Q: The target is a metallo-beta-lactamase domain-containing protein from Bacteroidota: MKIKTFEFNPLGVNTYLLYDETGESVVVDAACFFPEEYNLLLDFLMDNNLVVKHLVNTHLHFDHIFGVNALASRFDLKLQAHRADVVLLENLPLQLQMFGINTETDYRPEIGSFLEEGDLVSFGNQQLKVLHLPGHSPGSIVLYNEKAKKILVGDVLFNGSIGRTDLLGGSFEQLTEGIRTKLFILPDETEVYPGHGPKTTIGQEREFNPFVGTKGYTYR

The starting design is a 63-residue minibinder: MTRMEELKEEFRELFYLLQALQGPKSPGYKEYFPDGISEEERQRRKVEVQKRMQEVWKEMESL

Predicted starting complex, target first:
Amino acid sequence: MKIKTFEFNPLGVNTYLLYDETGESVVVDAACFFPEEYNLLLDFLMDNNLVVKHLVNTHLHFDHIFGVNALASRFDLKLQAHRADVVLLENLPLQLQMFGINTETDYRPEIGSFLEEGDLVSFGNQQLKVLHLPGHSPGSIVLYNEKAKKILVGDVLFNGSIGRTDLLGGSFEQLTEGIRTKLFILPDETEVYPGHGPKTTIGQEREFNPFVGTKGYTYR
Amino acid sequence: MTRMEELKEEFRELFYLLQALQGPKSPGYKEYFPDGISEEERQRRKVEVQKRMQEVWKEMESL
Repeated sequence: MKIKTFEFNPLGVNTYLLYDETGESVVVDAACFFPEEYNLLLDFLMDNNLVVKHLVNTHLHFDHIFGVNALASRFDLKLQAHRADVVLLENLPLQLQMFGINTETDYRPEIGSFLEEGDLVSFGNQQLKVLHLPGHSPGSIVLYNEKAKKILVGDVLFNGSIGRTDLLGGSFEQLTEGIRTKLFILPDETEVYPGHGPKTTIGQEREFNPFVGTKGYTYR
Repeated sequence: MTRMEELKEEFRELFYLLQALQGPKSPGYKEYFPDGISEEERQRRKVEVQKRMQEVWKEMESL
């Protein structure tokens, strides 16, 4: 499985394009906002003869969803996400107005189907196992490719940090427990692809993460 | 840094400040205002920050 990373919008969201030799692909966290960002994604798909089979979001915070409606329409697809994050979409227009983000209409992505713990997202020769890992948001999910030893974690786990837990539906206890019981049990070499910033590994974060690691000092 | 990178960084900083300005229970409030802030000054700064965020976003759209 190959991963193309795009850093989109002013909040620096990693949108991931997952693909393999079959040309089948998945877009994870469609965060493109500006026309040049949207075109950069489309140009990459065309240049590499890729067909998008799924649109999946790890969670539904406003910075991860800017491109969802445009890409869903362009590919004739519907967004897949966890049901527990639907509550985040209810306040989206007021949130965008508060931050001065100009949209032409009340922007609200439509969720076409729901993903749950243990579901499989399949494309080409790849399988992504869905894990529900709340605490940053109530409906945060991670996408695990066991064969490729790669996991997309949204804003659950970062290189040297974890997702904030002081937003709607947040819980530090849920997040840290989920990381330790669902992520830190994975092989050390498993590559972690976060919603922001550089990739890391399970082994690196299990040992050195200040919040959840064995050598961490911040929340001992 | 390019002009786009400067604007993105400014927007990000204003975003966190605006969250803290929502009130004493808001994320980042104590970090930005360890001695507190008057209600009048908090409201004044909210309007100022929102206005600047709109200007920054509009400029990013023009690049």

Where do they meet?

A: Mostly on target loops, with some helical residues. The target's P10, L11, F33, F34, F62, F66, M98, F99 and I101 form a hydrophobic surface, with charged R164 and D166 nearby. The binder covers it with F11, F15 and L18 from its first helix and M53, W57 and M60 from its second, while its Q19 and P27 reach the charged pair. All structures and outcomes here are computed predictions, unsupported by experiment.

Q: With the starting design as the current lead, what does K8T do?

A: It is predicted to be harmless, ranking about the same. Lysine and threonine at this first-helix position both rest against the target's P10, which suggests that the long, charged side chain is dispensable. The lead keeps K8.

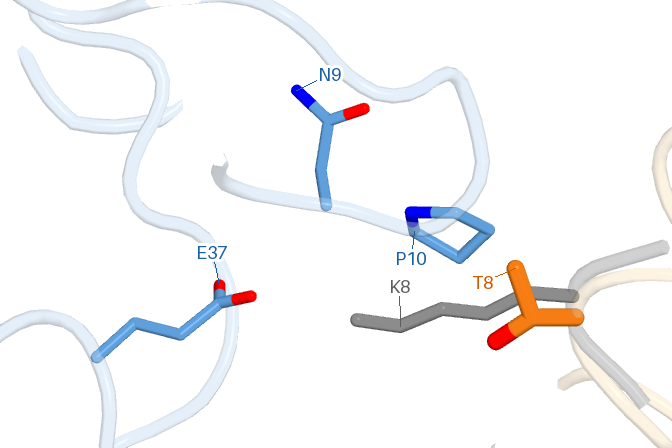
K8T near target N9, P10 and E37, with the old side chain gray, the new one orange and target residues blue. Only one of the repeated predictions is pictured each time, with dashes for its possible hydrogen bonds; only those that persist from model to model count as bonds in the text.

Q: How about M60I, in the second helix?

A: That candidate ranks worse. M60 lies against the target's P10 and F34, and with isoleucine no reliable binding pose emerges. A shorter, branched side chain may fit poorly despite being hydrophobic.

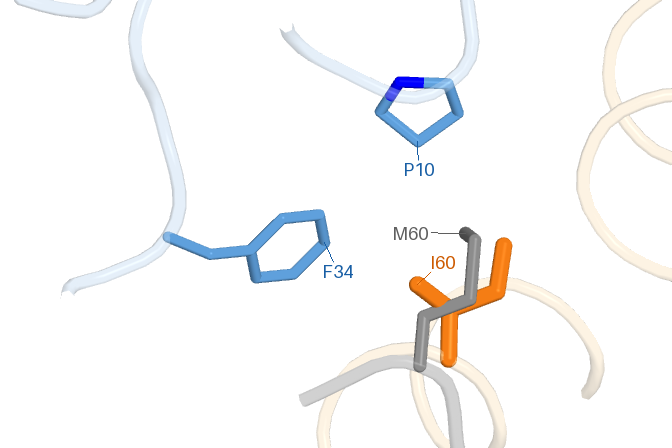
M60I beside target P10 and F34.

Q: What happens with K8R+Q19A+M60H?

A: Predicted affinity decreases. In the lead, K8 touches target P10, Q19 hydrogen-bonds to target R164, and M60 meets target P10 and F34. Alanine cannot form that side-chain bond, and histidine is more polar than methionine, but the binder's placement is uncertain and no single mutation can be blamed.

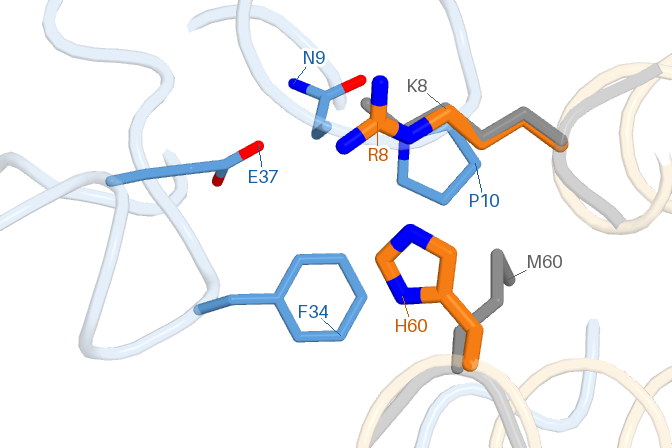
K8R and M60H laid onto the earlier design's pose, with target N9, P10, F34 and E37.

Q: And F11I+P27K+W57Q?

A: The combination is predicted to be harmful. Beforehand, F11 contacts target P10, L11 and I101; loop residue P27 contacts target R164 and D166; and W57 spans target P10, F33, F66 and I101. The candidate has no dependable pose. Removing two aromatic side chains could be costly, as could bringing lysine near an arginine, but these effects are not separated.

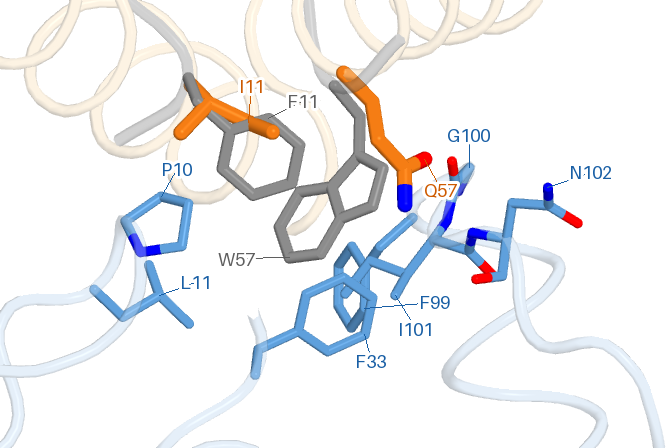
W57Q and F11I on the earlier design's pose, with target P10, L11, F33, F99, G100, I101 and N102.

Q: What does L18M do in the first helix?

A: The modelled interaction gets much stronger, and this becomes the current lead. Methionine touches the same target residues as leucine, M98 and F99, while the binder's Q50 gains a hydrogen bond to the backbone of target Q97. The longer, unbranched chain may let the helices settle more comfortably, though the contacts only partly explain so large a gain.

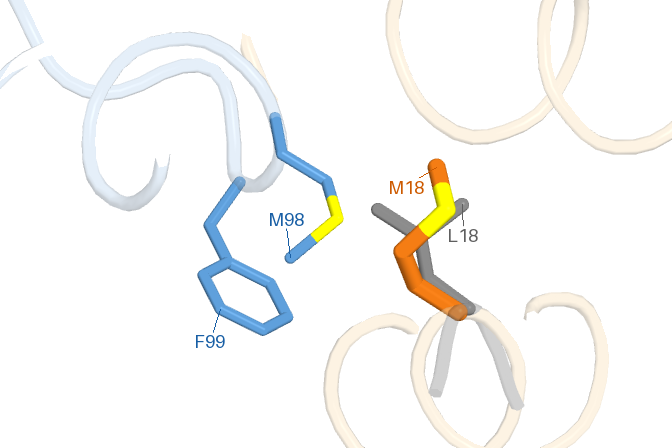
L18M beside target M98 and F99.

Q: How does F15D fare on that lead?

A: It ranks far worse. F15 sits on the first helix among the target's L11, F62 and F99, and with aspartate the binder cannot be placed with confidence. Burying a charge among nonpolar groups is costly, and losing the ring probably adds to the penalty.

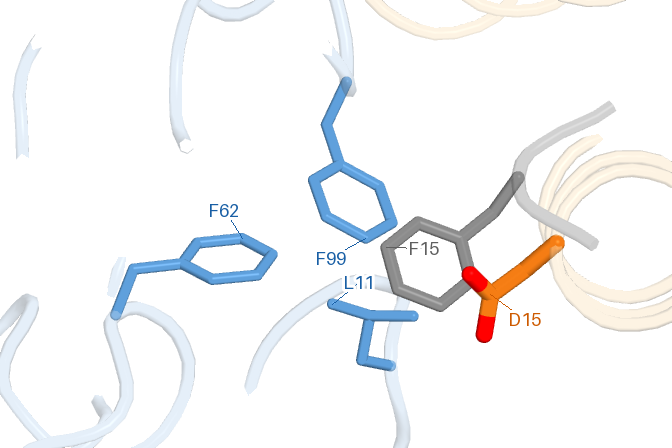
F15D with target L11, F62 and F99.

Q: What about F11R+M18R?

A: Predicted affinity decreases sharply. The lead's F11 meets target L11 and I101, and its M18 meets target M98 and F99. Two arginines leave no trustworthy pose, plausibly because those hydrophobic partners offer nothing to balance their charge. Their individual shares are unknown.

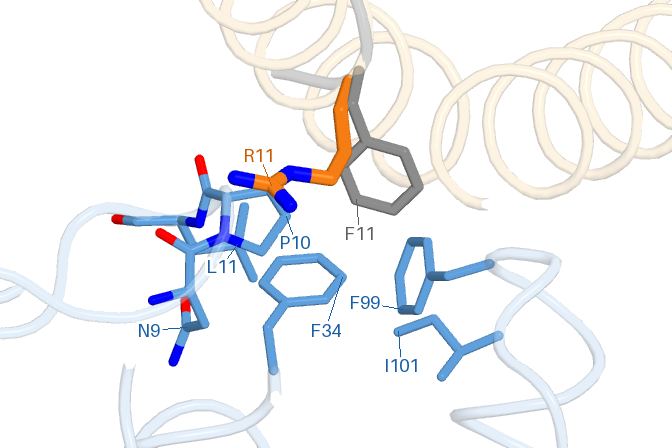
F11R on the earlier design's pose, with target N9, P10, L11, F34, F99 and I101.

Q: And E61D, near the end of the second helix?

A: The modelled interaction gets weaker. Glutamate lies against the target's F33 and F34, whereas aspartate only grazes them. The charge is unchanged, so the reach provided by one extra methylene group is the likely difference.

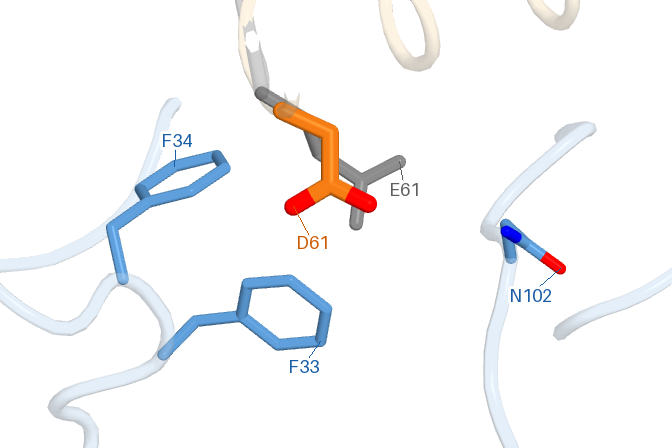
E61D near target F33, F34 and N102.

Q: What comes of M53A, in the same helix?

A: It is predicted to be very harmful. Methionine presses against target F99, which alanine hardly reaches, and the binder shifts. Its F11 picks up target F99 and its Q50 bonds to the backbone of target M98, but Q19 loses target F99 and E61 loses target F33. The bulk of M53 appears to help hold the whole arrangement in position.

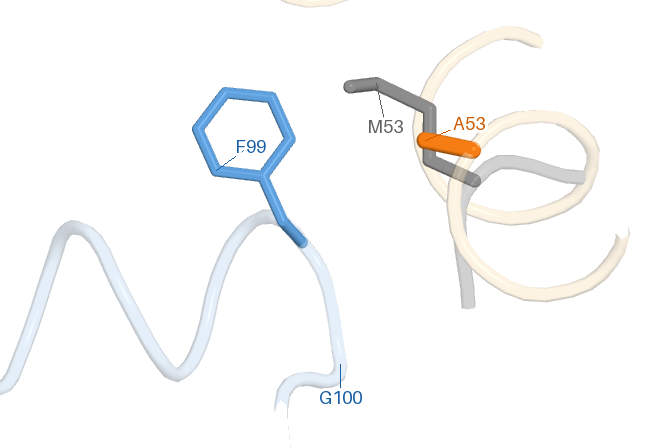
M53A beside target F99 and G100.

Q: How does M18I compare with the current lead?

A: It ranks far worse, so M18 stays. Isoleucine keeps the contact with target F99 but loses M98. Elsewhere, W57 gains target F66 and E61 loses target F34. Since leucine touches both M98 and F99 and also trails methionine, a flexible, unbranched shape may matter more than simply making contact.

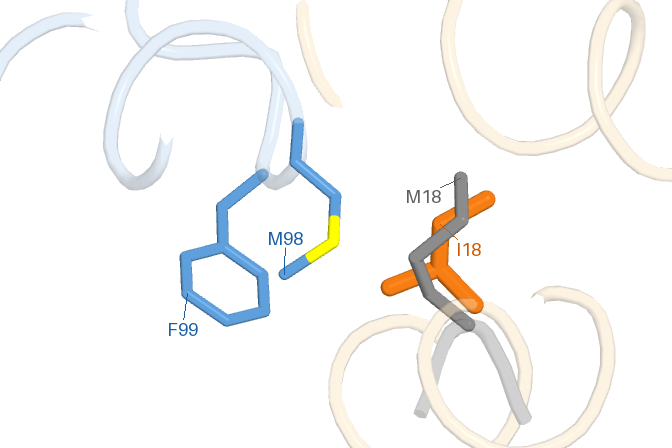
M18I beside target M98 and F99.

Q: What does F11Y do?

A: Predicted affinity increases, and Y11 joins M18 in the current lead. Phenylalanine touches target L11 and I101. Tyrosine touches target P10 and L11 and hydrogen-bonds to the backbone of target F99. The likely advantage is that it keeps an aromatic ring on the hydrophobic surface while its hydroxyl finds a polar partner in the main chain.

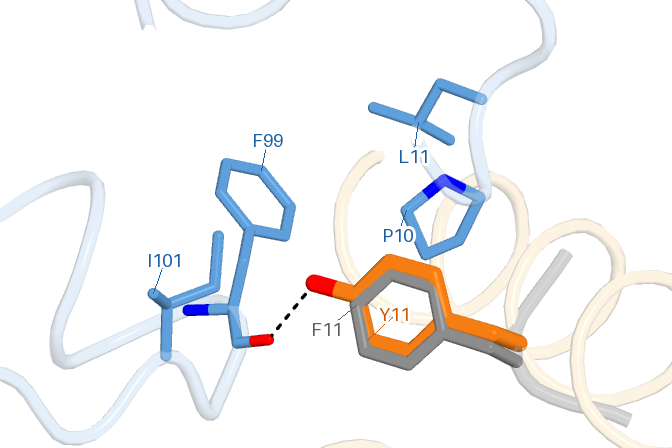
F11Y with target P10, L11, F99 and I101.

Q: What about Y11F+Q54R+E61I?

A: The modelled interaction gets much weaker. F11 regains target I101 but gives up the backbone bond to F99. R54 touches target G100 as glutamine does, and I61 keeps target F33 but not F34. The binder's M18 and Q50 both lose target M98, although W57 gains a hydrogen bond to the backbone of target N102. The missing hydroxyl probably contributes, but the drop belongs to all three mutations together.

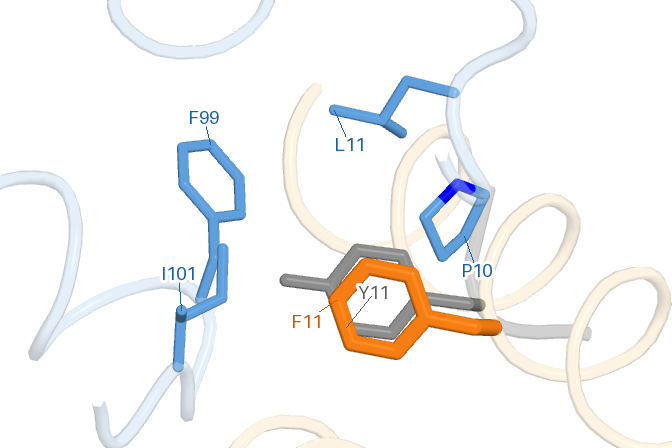
Y11F with target P10, L11, F99 and I101.

Q: And Q19N+G23N, in the first helix and the loop after it?

A: This candidate ranks better and becomes the current lead. N19 keeps glutamine's contact with target F99 and its hydrogen bond to target R164, and now also lies against that arginine. N23 brushes target R164 and D166, where glycine has no consistent contact. The binder's Q54 gains a hydrogen bond to target N102, while P27 loses target D166. Short amides seem to suit this charged patch, though neither mutation is assessed alone.

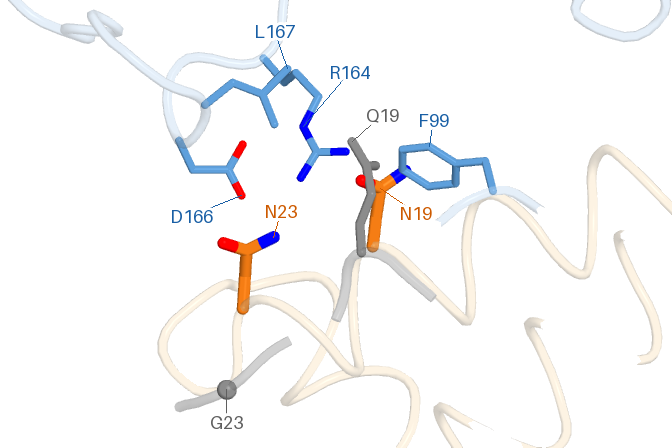
Q19N and G23N with target F99, R164, D166 and L167.

Q: How does Y11F+N19E fare?

A: Predicted affinity decreases. E19 still touches target F99 and forms a salt bridge with target R164. F11 meets target P10 and I101, without tyrosine's L11 contact or backbone bond. The binder's K8 and P27 gain target F34 and R164, respectively, but its M18, W57 and E61 lose target M98, F66 and F33. Evidently a new salt bridge need not outweigh the changes that accompany it.

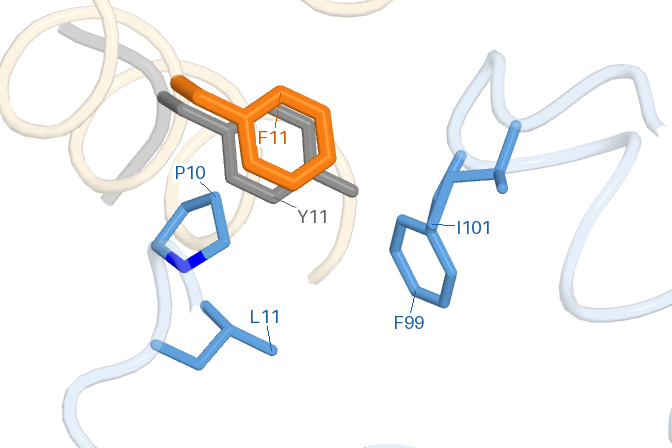
Y11F among target P10, L11, F99 and I101.

Q: What happens with Y16D+Q22L+S26Y?

A: Together they are predicted to be helpful, and all three enter the current lead. In the first helix, position 16 makes no consistent target contact before or after, while L22 adds target F99 to the M98 contact that glutamine makes. In the loop, Y26 rests against target R164, whereas serine only skims D166. The binder's N23 gains a hydrogen bond to target D166, and M18 loses target M98. Added packing at 22 and 26 is a plausible explanation, but the credit cannot be divided.

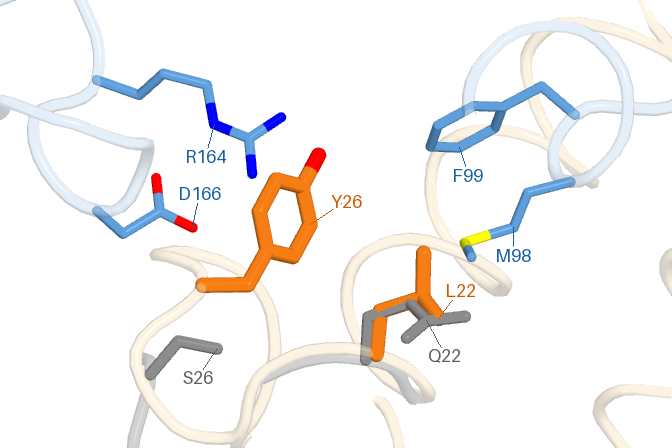
Q22L and S26Y with target M98, F99, R164 and D166.

Q: What does R12W do in the first helix?

A: It ranks far worse. Arginine hydrogen-bonds to the backbone of target P10, and tryptophan trades that for contacts with target L11 and F62. Its neighbours rearrange: K8 moves from target P10 to L11, F15 exchanges target L11 for L167, N19 loses target F99, and D16 gains a salt bridge with target R164. The lost bond or the added bulk may pull the helix out of its preferred alignment.

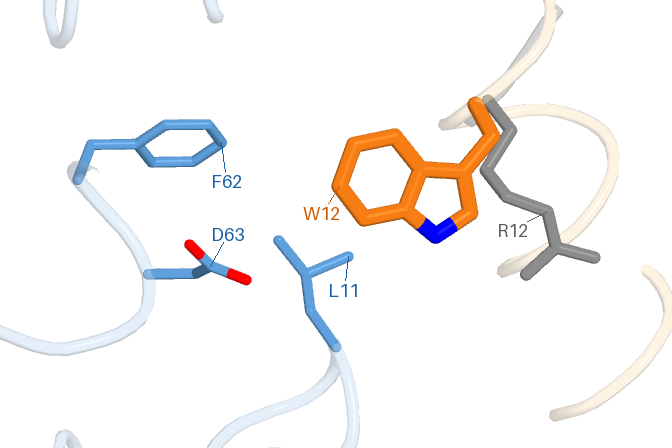
R12W, with the old binder laid onto the new pose, near target L11, F62 and D63.

Q: And Y11R?

A: The modelled interaction gets far weaker. Tyrosine supplies a contact with target L11 and the bond to the F99 backbone, while arginine yields no reliable pose. Arginine can donate hydrogen bonds too, but its charged, flexible chain is probably a poor substitute for a ring in these hydrophobic surroundings.

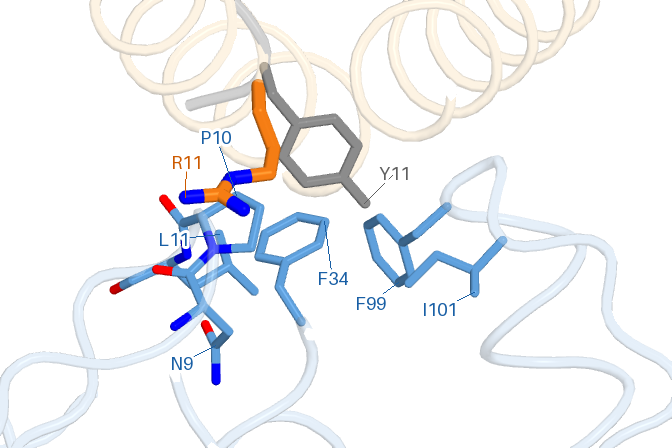
Y11R on the earlier design's pose, with target N9, P10, L11, F34, F99 and I101.

Q: Which design ranks best overall?

A: The one carrying F11Y+Y16D+L18M+Q19N+Q22L+G23N+S26Y. It ranks far better than the start, and its interface is predicted with confidence. Its sequence is: MTRMEELKEEYRELFDLMNALLNPKYPGYKEYFPDGISEEERQRRKVEVQKRMQEVWKEMESL

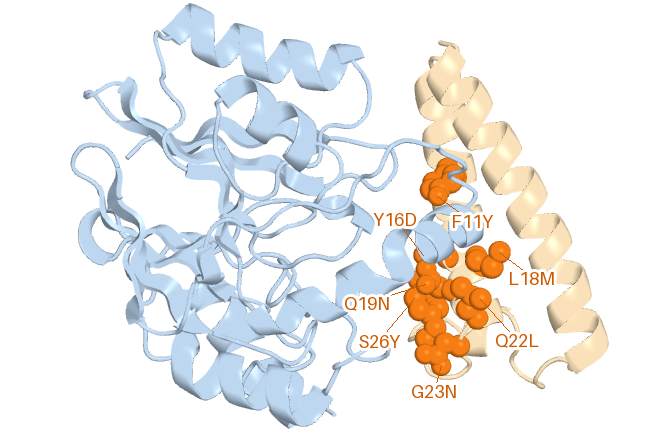
The whole final complex, with the target pale blue, the binder pale orange and side chains that differ from the start as orange spheres.

Q: So what does this target want from a binder?

A: The predictions favor hydrophobic cover around target F99, supplied by the binder's F15, M18, L22 and M53, with methionine preferred over leucine or isoleucine at 18. The binder's W57 and M60 cover the patch around target P10, F33 and F34, and glutamate at 61 reaches it better than aspartate.

They also favor hydrogen bonds to the target's backbone, from binder Y11 to F99, R12 to P10 and Q50 to Q97. At target R164 and D166, the best design uses short amides, N19 and N23, with Y26 and P27 resting against the arginine.

Binder position 8 tolerates threonine. The predictions argue against charges at 11 and 15, tryptophan at 12, isoleucine at 18 or 60, and shortening the side chains at 53 or 61.